# Editing an antibody against a DUF3349 domain-containing protein

The target is a DUF3349 domain-containing protein from Actinomycetes: MPTVPALEPQWLRETLAQVRAAYPGGIPDGDLDVVLAALWEGCSDRNFALVVETLTGVDRHVAYGVHVVAAARTASRERQRVAWVHAALAEHGWDPDAP

The starting antibody Fv, numbered sequentially along each chain: VH: QVQLVQSGAEVRKPGASVKVSCKASGDTSSTPLISWVRQAPGQGLEWMGSIVIRYGVAAYAQKFQGRVTITADESTSTAYMELSSLRSEDTAIYYCARVGPTSKSLDSWGKGTLVTVSS VL: DIQMTQSPSTLSASIGDRVTITCRASEGISNYLAWYQQKPGKAPKLLIYKASTLQSGAPSRFSGSGSGTDFTLTISSLQPDDFATYYCQQGRNDFLTFGGGTKLEIK

Structure prediction before any mutation:
């Protein structure tokens, strides 16, 4: 029997749509870490792990243990690049301060 | 549609500093990204740096690192560019321009501010 | 910084000609390449962004192509209003870089 695909939560679909709009040809090589850092700043760690799993295929429990730390480090080290990504995401409706 | 209004022409002596303002208005973006671009007489365009006004976070071209300071005031949607230790070679028109964050292109330009550095 | 080499620096052409201007980036910039037109005494005007997307209000005789390192601006049939200086600009990362410019003159 064919499996019925699980529906993604609406917030995840909206976030992914906003990322795709900001990066219509895909996230360039070398920019993924900065994009993840920007998304981390606007998500709970649990929601961020789901975003990482969806964008990269990395298991969400691995993402929680590894990618949260990496995103926080990148957000600290790459403030200028992360701010530019926030501006690009915001252009397409992303709001890091939304509940 | 962002409209960019720049401060007026400036005359300075070598060794001085100059600060040019760029006020962004319009209803298009909550996080304007502004670049500063200069053009000396008869010369090409030089990018000096950019700032995300909301966060006050600037990036600088290597050539201007250490001499240029780009700042912002979010409450007035205004960016500032300050160039120090002026030389005659800094005589130029200084433009501000909005950077489309997705396109990474300069889609709206101010009219420019002439800065003249002479003895 | 990524360097942009624009050629030619000066180009003479007649009305009706097909004109081609090129830019080469010192490293891959994907499609983050814009083209600007500038007339004397005026601020530059965006013509093309993302290598090939025509800016709203720009004439359809302008087209852009390329990706990676090699990019081309083409004017299919030169008009009197097109005599100006043209600049390319890369936007890969947070650092923007302009080419040296191409002055398009009447032959």
């Amino acid at each position: 029997m064919p499996t019925v695909p699980a529906l993604e939560p609406q917030w995840l679909r909206e976030t992914l749509a906003q990322v795709r709009a900001a990066y219509p040809g895909g996230i360039p090589d070398g920019d993924l870490d900065v994009v993840l850092a920007a998304l981390w700043e606007g998500c709970s760690d649990r929601n961020f792990a789901l975003v990482v799993e969806t964008l990269t295929g990395v298991d969400r429990h691995v993402a929680y243990g590894v990618h949260v730390v990496a995103a926080a480090r990148t957000a600290s080290r790459e403030r200028q690049r992360v701010a530019w990504v926030h501006a690009a995401l915001a252009e397409h409706g992303w709001d890091p301060d939304a509940p | 549609q962002v409209q960019l209004v720049q401060s007026g022409a400036e005359v300075r002596k070598p060794g001085a500093s100059v600060k040019v303002s760029c006020k962004a208005s319009g209803d298009t973006s909550s996080t304007p990204l502004i670049s500063w671009v200069r053009q000396a007489p008869g010369q090409g365009l030089e990018w000096m740096g950019s700032i995300v006004i909301r966060y006050g976070v600037a990036a600088y071209a290597q050539k201007f690192q250490g001499r240029v300071t780009i700042t912002a005031d979010e409450s007035t949607s205004t960016a500032y560019m300050e160039l120090s230790s002026l030389r005659s070679e800094d005589t130029a028109i200084y433009y501000c321009a909005r950077v489309g964050p997705t396109s990474k292109s300069l889609d709206s330009w101010g009219k420019g501010t002439l800065v003249t550095v002479s003895s | 910084d990524i360097q942009m080499t624009q050629s030619p620096s000066t180009l003479s052409a007649s009305i009706g000609d097909r004109v081609t201007i090129t830019c080469r980036a010192s490293e891959g910039i994907s499609n983050y390449l814009a083209w600007y037109q500038q007339k004397p005494g005026k601020a530059p005007k965006l013509l093309i962004y993302k290598a090939s997307t025509l800016q709203s209000g720009a004439p359809s005789r302008f087209s852009g192509s390329g990706s990676g390192t090699d990019f081309t601006l083409t004017i299919s049939s030169l008009q009197p209003d097109d005599f100006a200086t043209y600049y390319c600009q890369q936007g890969r990362n947070d650092f923007l870089t302009f080419g040296g410019g191409t002055k398009l003159e009447i032959k």

All structures and binding effects here are computer predictions, not measurements.

## VL F95S

What happens when serine replaces Phe95 in CDR-L3?

Prediction: The modelled interaction is essentially unchanged. Neither residue makes steady contact with the target, which may be why so different a side chain is tolerated. Elsewhere, VH Pro101 loses its backbone hydrogen bond to target Trp84. The starting design remains the parent.

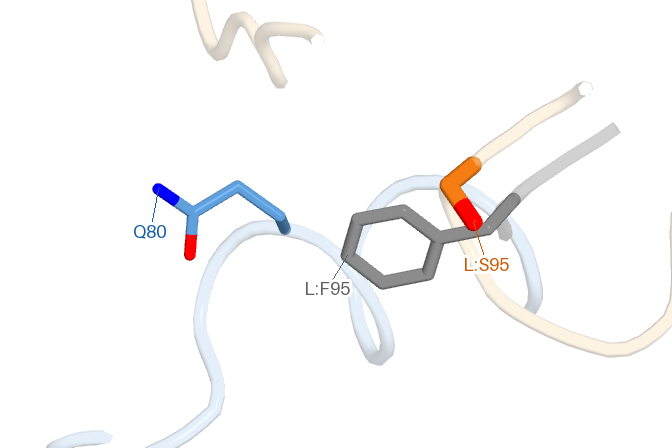
VL F95S near target Gln80, with the old side chain in gray, the new one in orange and the target in blue. Throughout, dashed lines are the polar contacts of just the one model drawn; a bond that most other predictions lack is treated as absent in the text.

## VL L96Y

How does tyrosine fare in place of Leu96 in CDR-L3?

Prediction: This variant is expected to be a much weaker binder. Leucine rests against Trp84 on a target helix, whereas the tyrosine variant cannot be placed reliably on the target. A longer, rigid ring may not fit the space beside the tryptophan. Leucine stays.

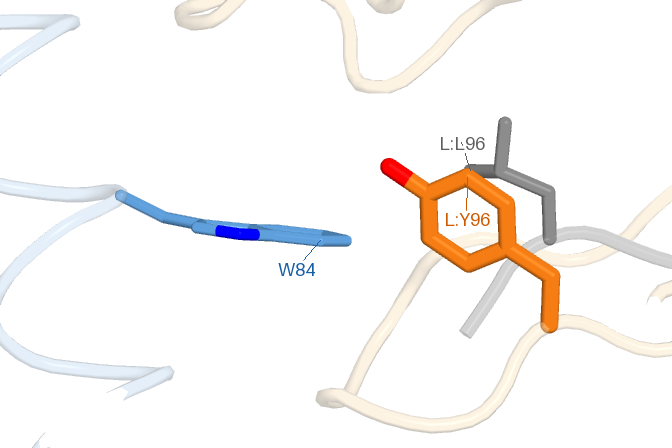
VL L96Y beside target Trp84.

## VH Y55I, A58W and A59N

What comes of editing CDR-H2 at Tyr55, Ala58 and Ala59 together?

Prediction: The modelled interaction gets far weaker. In the parent, Tyr55 lies against target His86, Ala59 meets target Gln80, and Ala58 only grazes it. The variant has no dependable bound arrangement. Losing the tyrosine ring or crowding the alanine sites could be responsible, but the effects cannot be separated. None of the edits is kept.

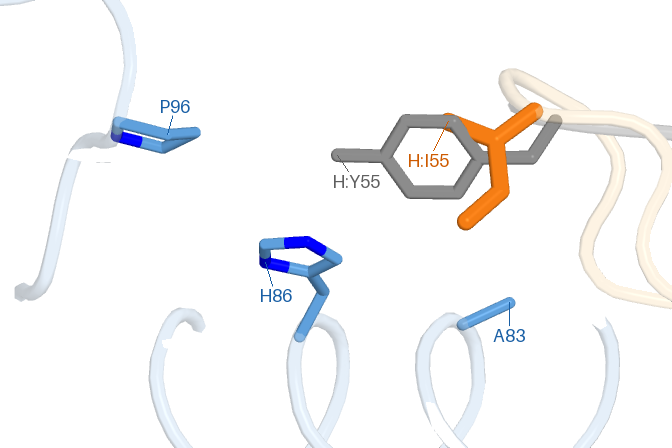
VH Y55I near target Ala83, His86 and Pro96, with the variant overlaid on the parent's pose.

## VL Y32F, N93Y and F95K

What if Tyr32 in CDR-L1 loses its hydroxyl while CDR-L3 gains a tyrosine and a lysine?

Prediction: The combination is expected to make little difference. Phe32 keeps the contact with Pro28 in a target loop. Tyr93 leans on target Arg81, where asparagine only brushed target Asp31 and Trp84, and position 95 still has no steady partner.

Meanwhile, VH Pro101 loses its backbone hydrogen bond to target Trp84, and VH Thr102 loses its backbone bond to target Glu91 and its bond to His92. Gains and losses may cancel. The parent is unchanged.

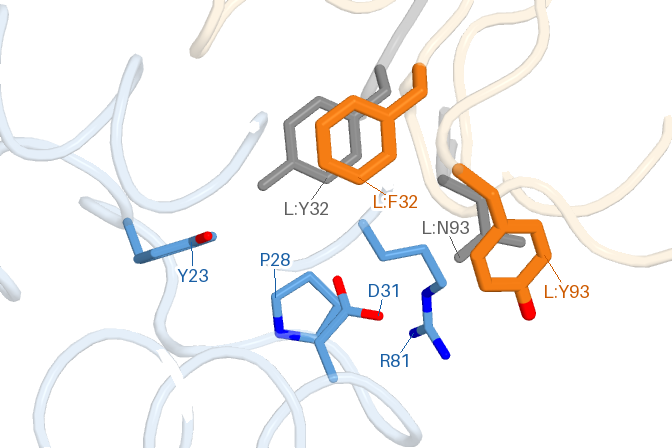
VL Y32F and N93Y with target Tyr23, Pro28, Asp31 and Arg81.

## VH L33I

Does swapping Leu33 in CDR-H1 for its isomer matter?

Prediction: The modelled interaction gets stronger. Leucine touches target Trp84, while isoleucine contacts both Trp84 and Ala87, about a helical turn away. Branching closer to the backbone seems to suit this nonpolar patch.

Elsewhere, VH Arg54 picks up target Pro96, and VL Asp94 loses its contact with target Gln80 and its hydrogen bond to the Arg81 backbone. This variant becomes the parent.

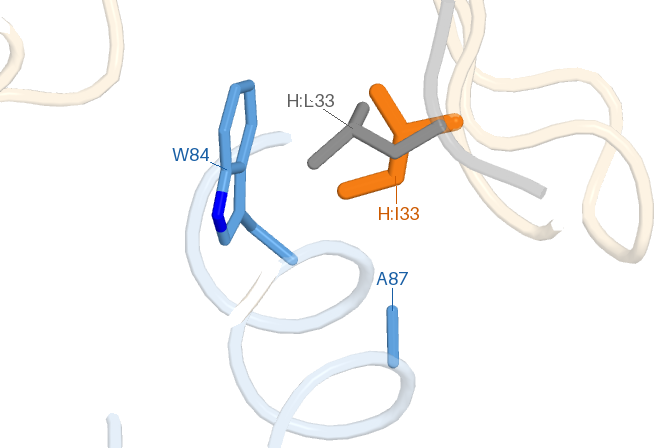
VH L33I beside target Trp84 and Ala87.

## VH A58P

What does proline do in place of Ala58 in CDR-H2?

Prediction: The edit is expected to hurt. Both residues only skim target Gln80, but VH Arg54 loses its contact with target Pro96, and VH Pro101 its backbone hydrogen bond to Trp84. Proline restricts the backbone, so the effect may be indirect, though these contacts do not establish a cause. The parent keeps alanine.

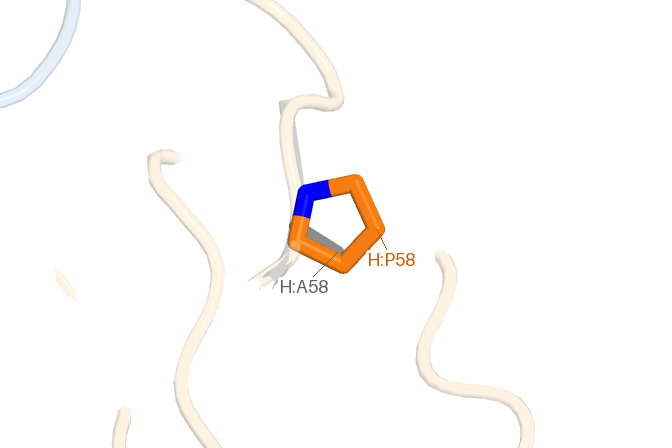
VH A58P, with no target residue close enough to be drawn.

## VL D94I

How does isoleucine compare with Asp94 in CDR-L3?

Prediction: In this parent, the modelled interaction weakens sharply. Aspartate sits against target Trp84, and a hydrophobic replacement might seem a natural partner for that ring. Yet the variant's placement on the target is uncertain, leaving no trustworthy contacts to explain the result. The edit is set aside.

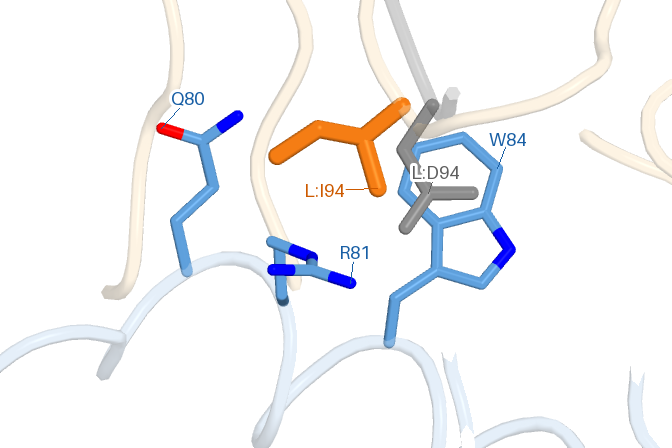
VL D94I near target Gln80, Arg81 and Trp84, with the variant overlaid on the parent's pose.

## VH Y55N and P101R, VL F95Q

What follows from putting polar side chains in place of VH Tyr55, VH Pro101 and VL Phe95?

Prediction: A much weaker binder is expected, with no convincing bound structure. In this parent, Tyr55 contacts target Ala83 and His86 and hydrogen-bonds to the histidine. Pro101, in CDR-H3, nestles against target Ala87, Ala88 and Glu91, its backbone bonding to Trp84.

A long, charged arginine may suit that alanine-rich surface poorly, and asparagine lacks tyrosine's ring. Phe95 has no steady contact to lose, but no edit is isolated here. The parent stands.

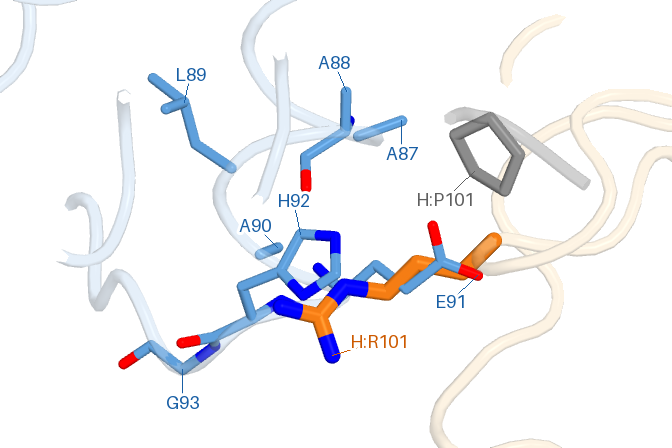
VH P101R near target Ala87, Ala88 and Glu91, with the variant overlaid on the parent's pose.

## VH R54D and Y55N, VL D94Y

What is the effect of reversing VH Arg54's charge, shortening VH Tyr55 and enlarging VL Asp94?

Prediction: Together the edits are expected to hurt badly, and the variant finds no reliable fit. The parent's Arg54 touches target Pro96 and forms a salt bridge with Asp97, which an aspartate could repel. Tyr55's contacts with target Ala83 and His86 are also at stake, as is Asp94's with Trp84. Any of these could contribute, and all the edits are dropped.

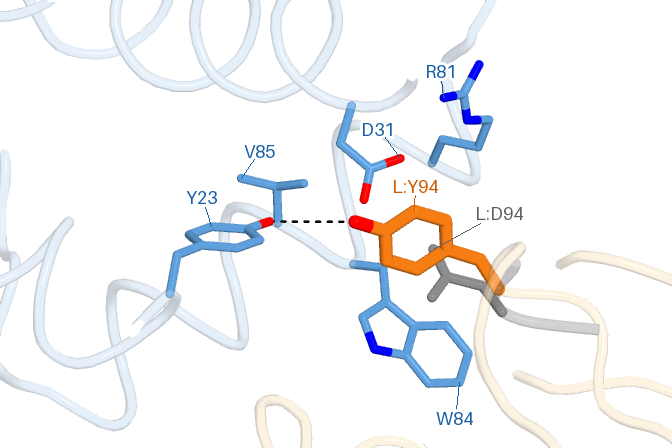
VL D94Y with target Tyr23, Asp31, Arg81, Trp84 and Val85.

## VL Y32W

How does tryptophan fare at Tyr32 in CDR-L1?

Prediction: The modelled interaction becomes much weaker. Tyrosine only lightly touches target Tyr23 and Pro28 in this parent, and the tryptophan variant cannot be positioned with confidence. Its larger ring system may be awkward beside the target loop, but such light contacts explain little. Tyrosine stays.

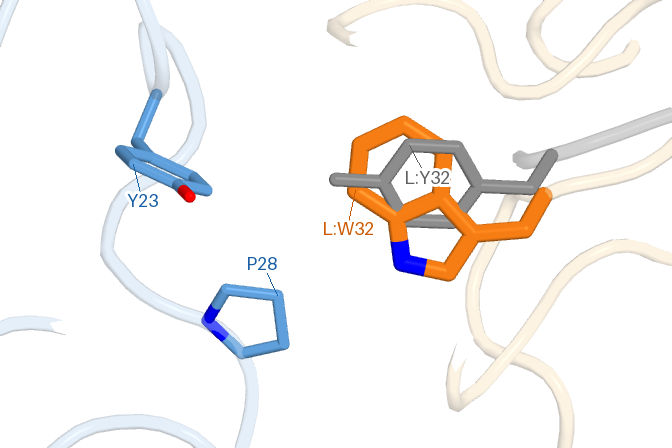
VL Y32W near target Tyr23 and Pro28.

## VH R98S and T102I, VL D94S

What happens when serines replace VH Arg98 and VL Asp94, and isoleucine replaces VH Thr102?

Prediction: This variant is expected to be a weaker binder. In CDR-H3, Ser98 gives up arginine's salt bridge to target Glu91. Ile102 keeps the contact with target Ala22 and adds Ala88, but loses threonine's hydrogen bonds to Glu91 and His92. Trading away those polar links is a plausible cost, though not an isolated one.

VL Ser94 touches target Arg81 as well as Trp84. Among other shifts, VL Tyr32 gains a hydrogen bond to target Asp31, while VL Arg92 comes close to the like-charged Arg81. The parent is retained.

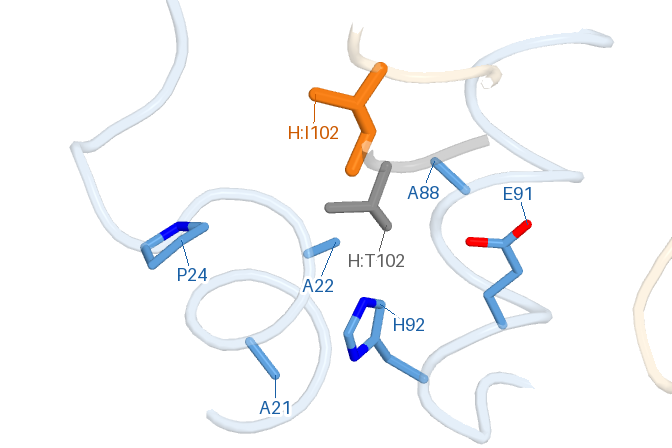
VH T102I among target Ala22, Ala88, Glu91 and His92.

## VH V52M

What does a longer, flexible side chain do at Val52 in CDR-H2?

Prediction: The edit is expected to hurt considerably. Valine sits against Ala83 on the target helix, and the methionine variant yields no credible complex. Alanine's small side chain lets a partner approach closely, so methionine may need more room than there is. Valine stays.

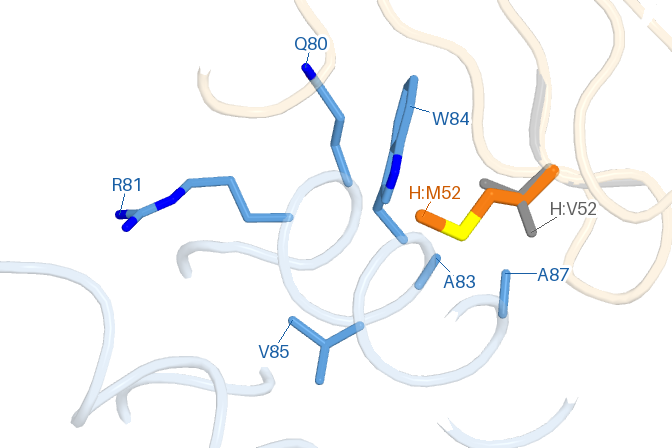
VH V52M near target Gln80, Ala83 and Trp84, with the variant overlaid on the parent's pose.

## VH T31Y, A58P and G100A

What comes of editing Thr31 in CDR-H1, Ala58 in CDR-H2 and Gly100 in CDR-H3 at once?

Prediction: The modelled interaction strengthens. Thr31 has no steady partner, whereas Tyr31 spreads across target His86, Ala87, Ala90 and Trp94. Pro58, like alanine, only grazes target Gln80, and position 100 still makes no steady contact. The new aromatic surface is a plausible explanation, but T31Y is never tested alone.

The gain comes even though VH Arg54 loses target Pro96 and its salt bridge to Asp97, and VH Arg98 loses its bridge to Glu91. All three edits enter the new parent, including the proline that was unfavorable by itself.

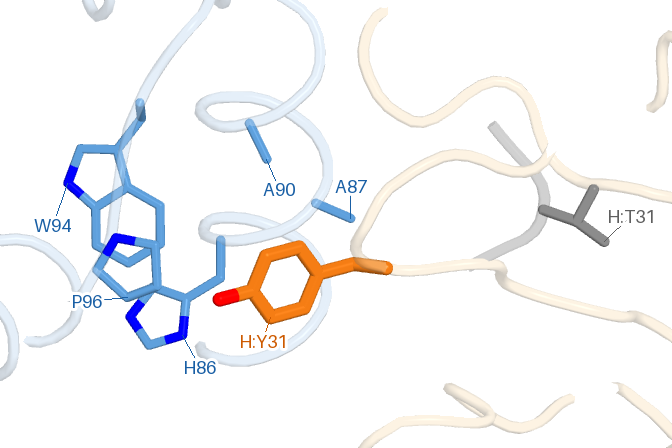
VH T31Y with target His86, Ala87, Ala90 and Trp94, with the old binder overlaid on the new pose.

## VH Y55Q

How does glutamine compare with Tyr55 in CDR-H2?

Prediction: The modelled interaction gets weaker. Glutamine preserves the contact with target Ala83 and the hydrogen bond to His86, but loses the packing against the histidine. This suggests that tyrosine's ring contributes something a hydrogen bond alone cannot replace. The parent keeps Tyr55.

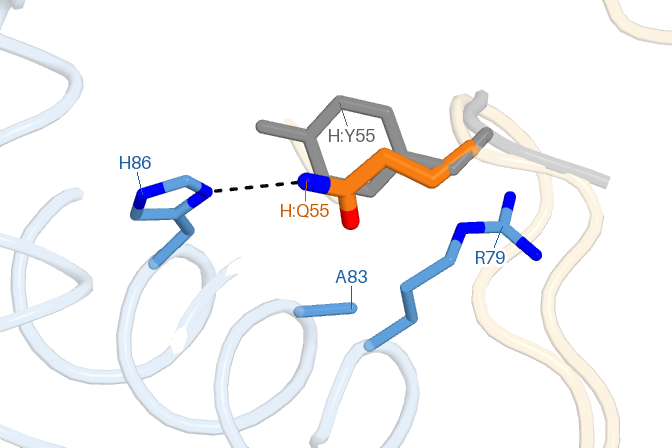
VH Y55Q beside target Arg79, Ala83 and His86.

## VL S30G

What if Ser30 in CDR-L1 loses its side chain?

Prediction: Binding is expected to stay about the same. Neither serine nor glycine engages the target steadily. The salt bridge from VH Arg54 to target Asp97 returns, without an evident benefit. The edit is not carried forward.

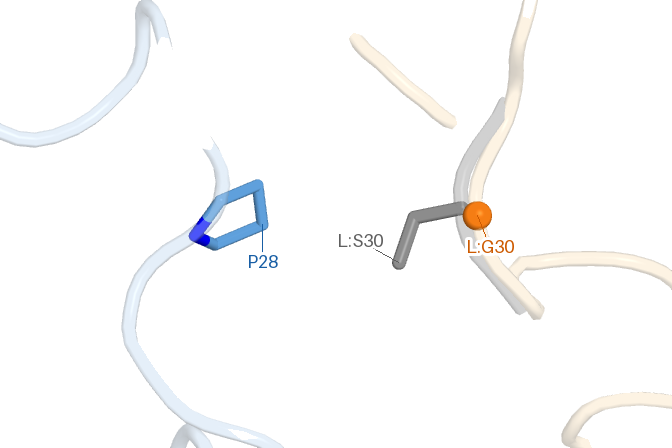
VL S30G near target Pro28.

## VL Y32F

What does removing Tyr32's hydroxyl do on its own?

Prediction: A far weaker binder is expected. Both rings rest on target Pro28, so the contacts do not explain the drop. The same edit appeared in a neutral combination on the starting design, suggesting that its effect depends on the surrounding sequence. Tyrosine is kept.

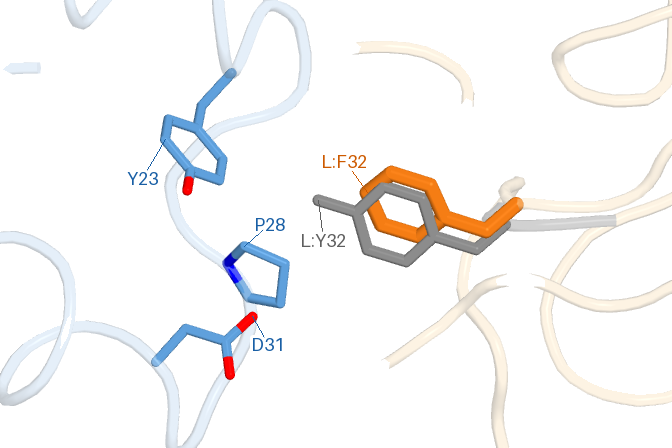
VL Y32F with target Tyr23, Pro28 and Asp31.

## VL D94I

How does isoleucine at CDR-L3 position 94 fare in the current parent?

Prediction: This time the edit is expected to help. Aspartate contacts only target Trp84, while isoleucine reaches Gln80, Arg81 and Trp84, plausibly covering their nonpolar portions. VH Ser50 also meets Trp84, and the VH Pro58 backbone hydrogen-bonds to Gln80, although VH Ala59 loses its contact there.

The parent differs from that of the earlier attempt by VH T31Y, A58P and G100A. These may stabilize an arrangement that accommodates isoleucine. The edit is kept.

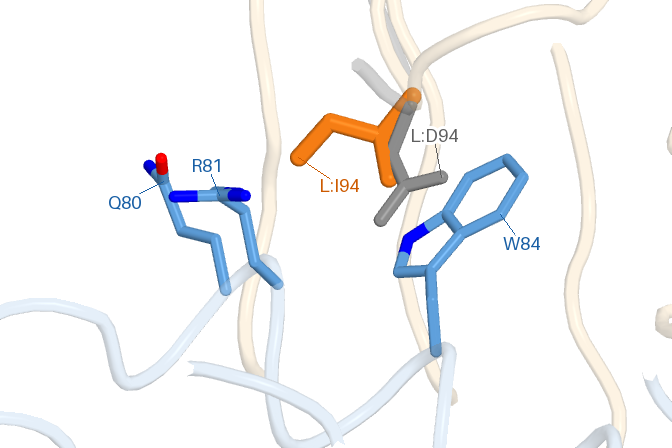
VL D94I beside target Gln80, Arg81 and Trp84.

## The final design

The best design overall carries VH T31Y, L33I, A58P and G100A, plus VL D94I. It is expected to be a much stronger binder than the start, though confidence in its predicted interface is only moderate.

Its sequence: VH: QVQLVQSGAEVRKPGASVKVSCKASGDTSSYPIISWVRQAPGQGLEWMGSIVIRYGVPAYAQKFQGRVTITADESTSTAYMELSSLRSEDTAIYYCARVAPTSKSLDSWGKGTLVTVSS VL: DIQMTQSPSTLSASIGDRVTITCRASEGISNYLAWYQQKPGKAPKLLIYKASTLQSGAPSRFSGSGSGTDFTLTISSLQPDDFATYYCQQGRNIFLTFGGGTKLEIK

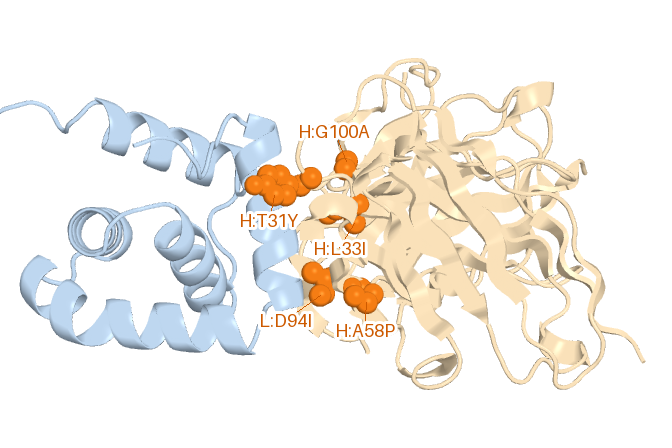
The whole final complex, with the target in pale blue, the binder in pale orange and side chains that differ from the start as orange spheres.

## What this target wants from a binder

The predictions favor close, largely nonpolar coverage of the target helix around Trp84. VH Ile33, Ser50, Val99 and Lys104 surround that tryptophan together with VL Ile94. Branched hydrophobic side chains suit VH 33 and VL 94, the latter only once the other VH edits are present. Compact VH Val52 and Pro101 meet the helix's alanines, while VH Val57 and the Pro58 backbone engage target Gln80.

Near target His86, the favored designs carry tyrosines at VH 31 and 55, with direct evidence for the ring at 55. At the edges, they retain VH Thr102 hydrogen-bonding to target Glu91 and His92, VL Arg92 pairing with target Asp31, and VL Tyr32 against target Pro28. The starting salt bridges from VH Arg54 and Arg98 appear dispensable.

The predictions argue against methionine at VH 52, tyrosine at VL 96, glutamine at VH 55, and replacing VL Tyr32 alone with tryptophan or phenylalanine. The edits at VL 30 and 95 offer little by themselves. Finally, they favor judging each edit in context, since one that is expected to hurt in one parent can help in another.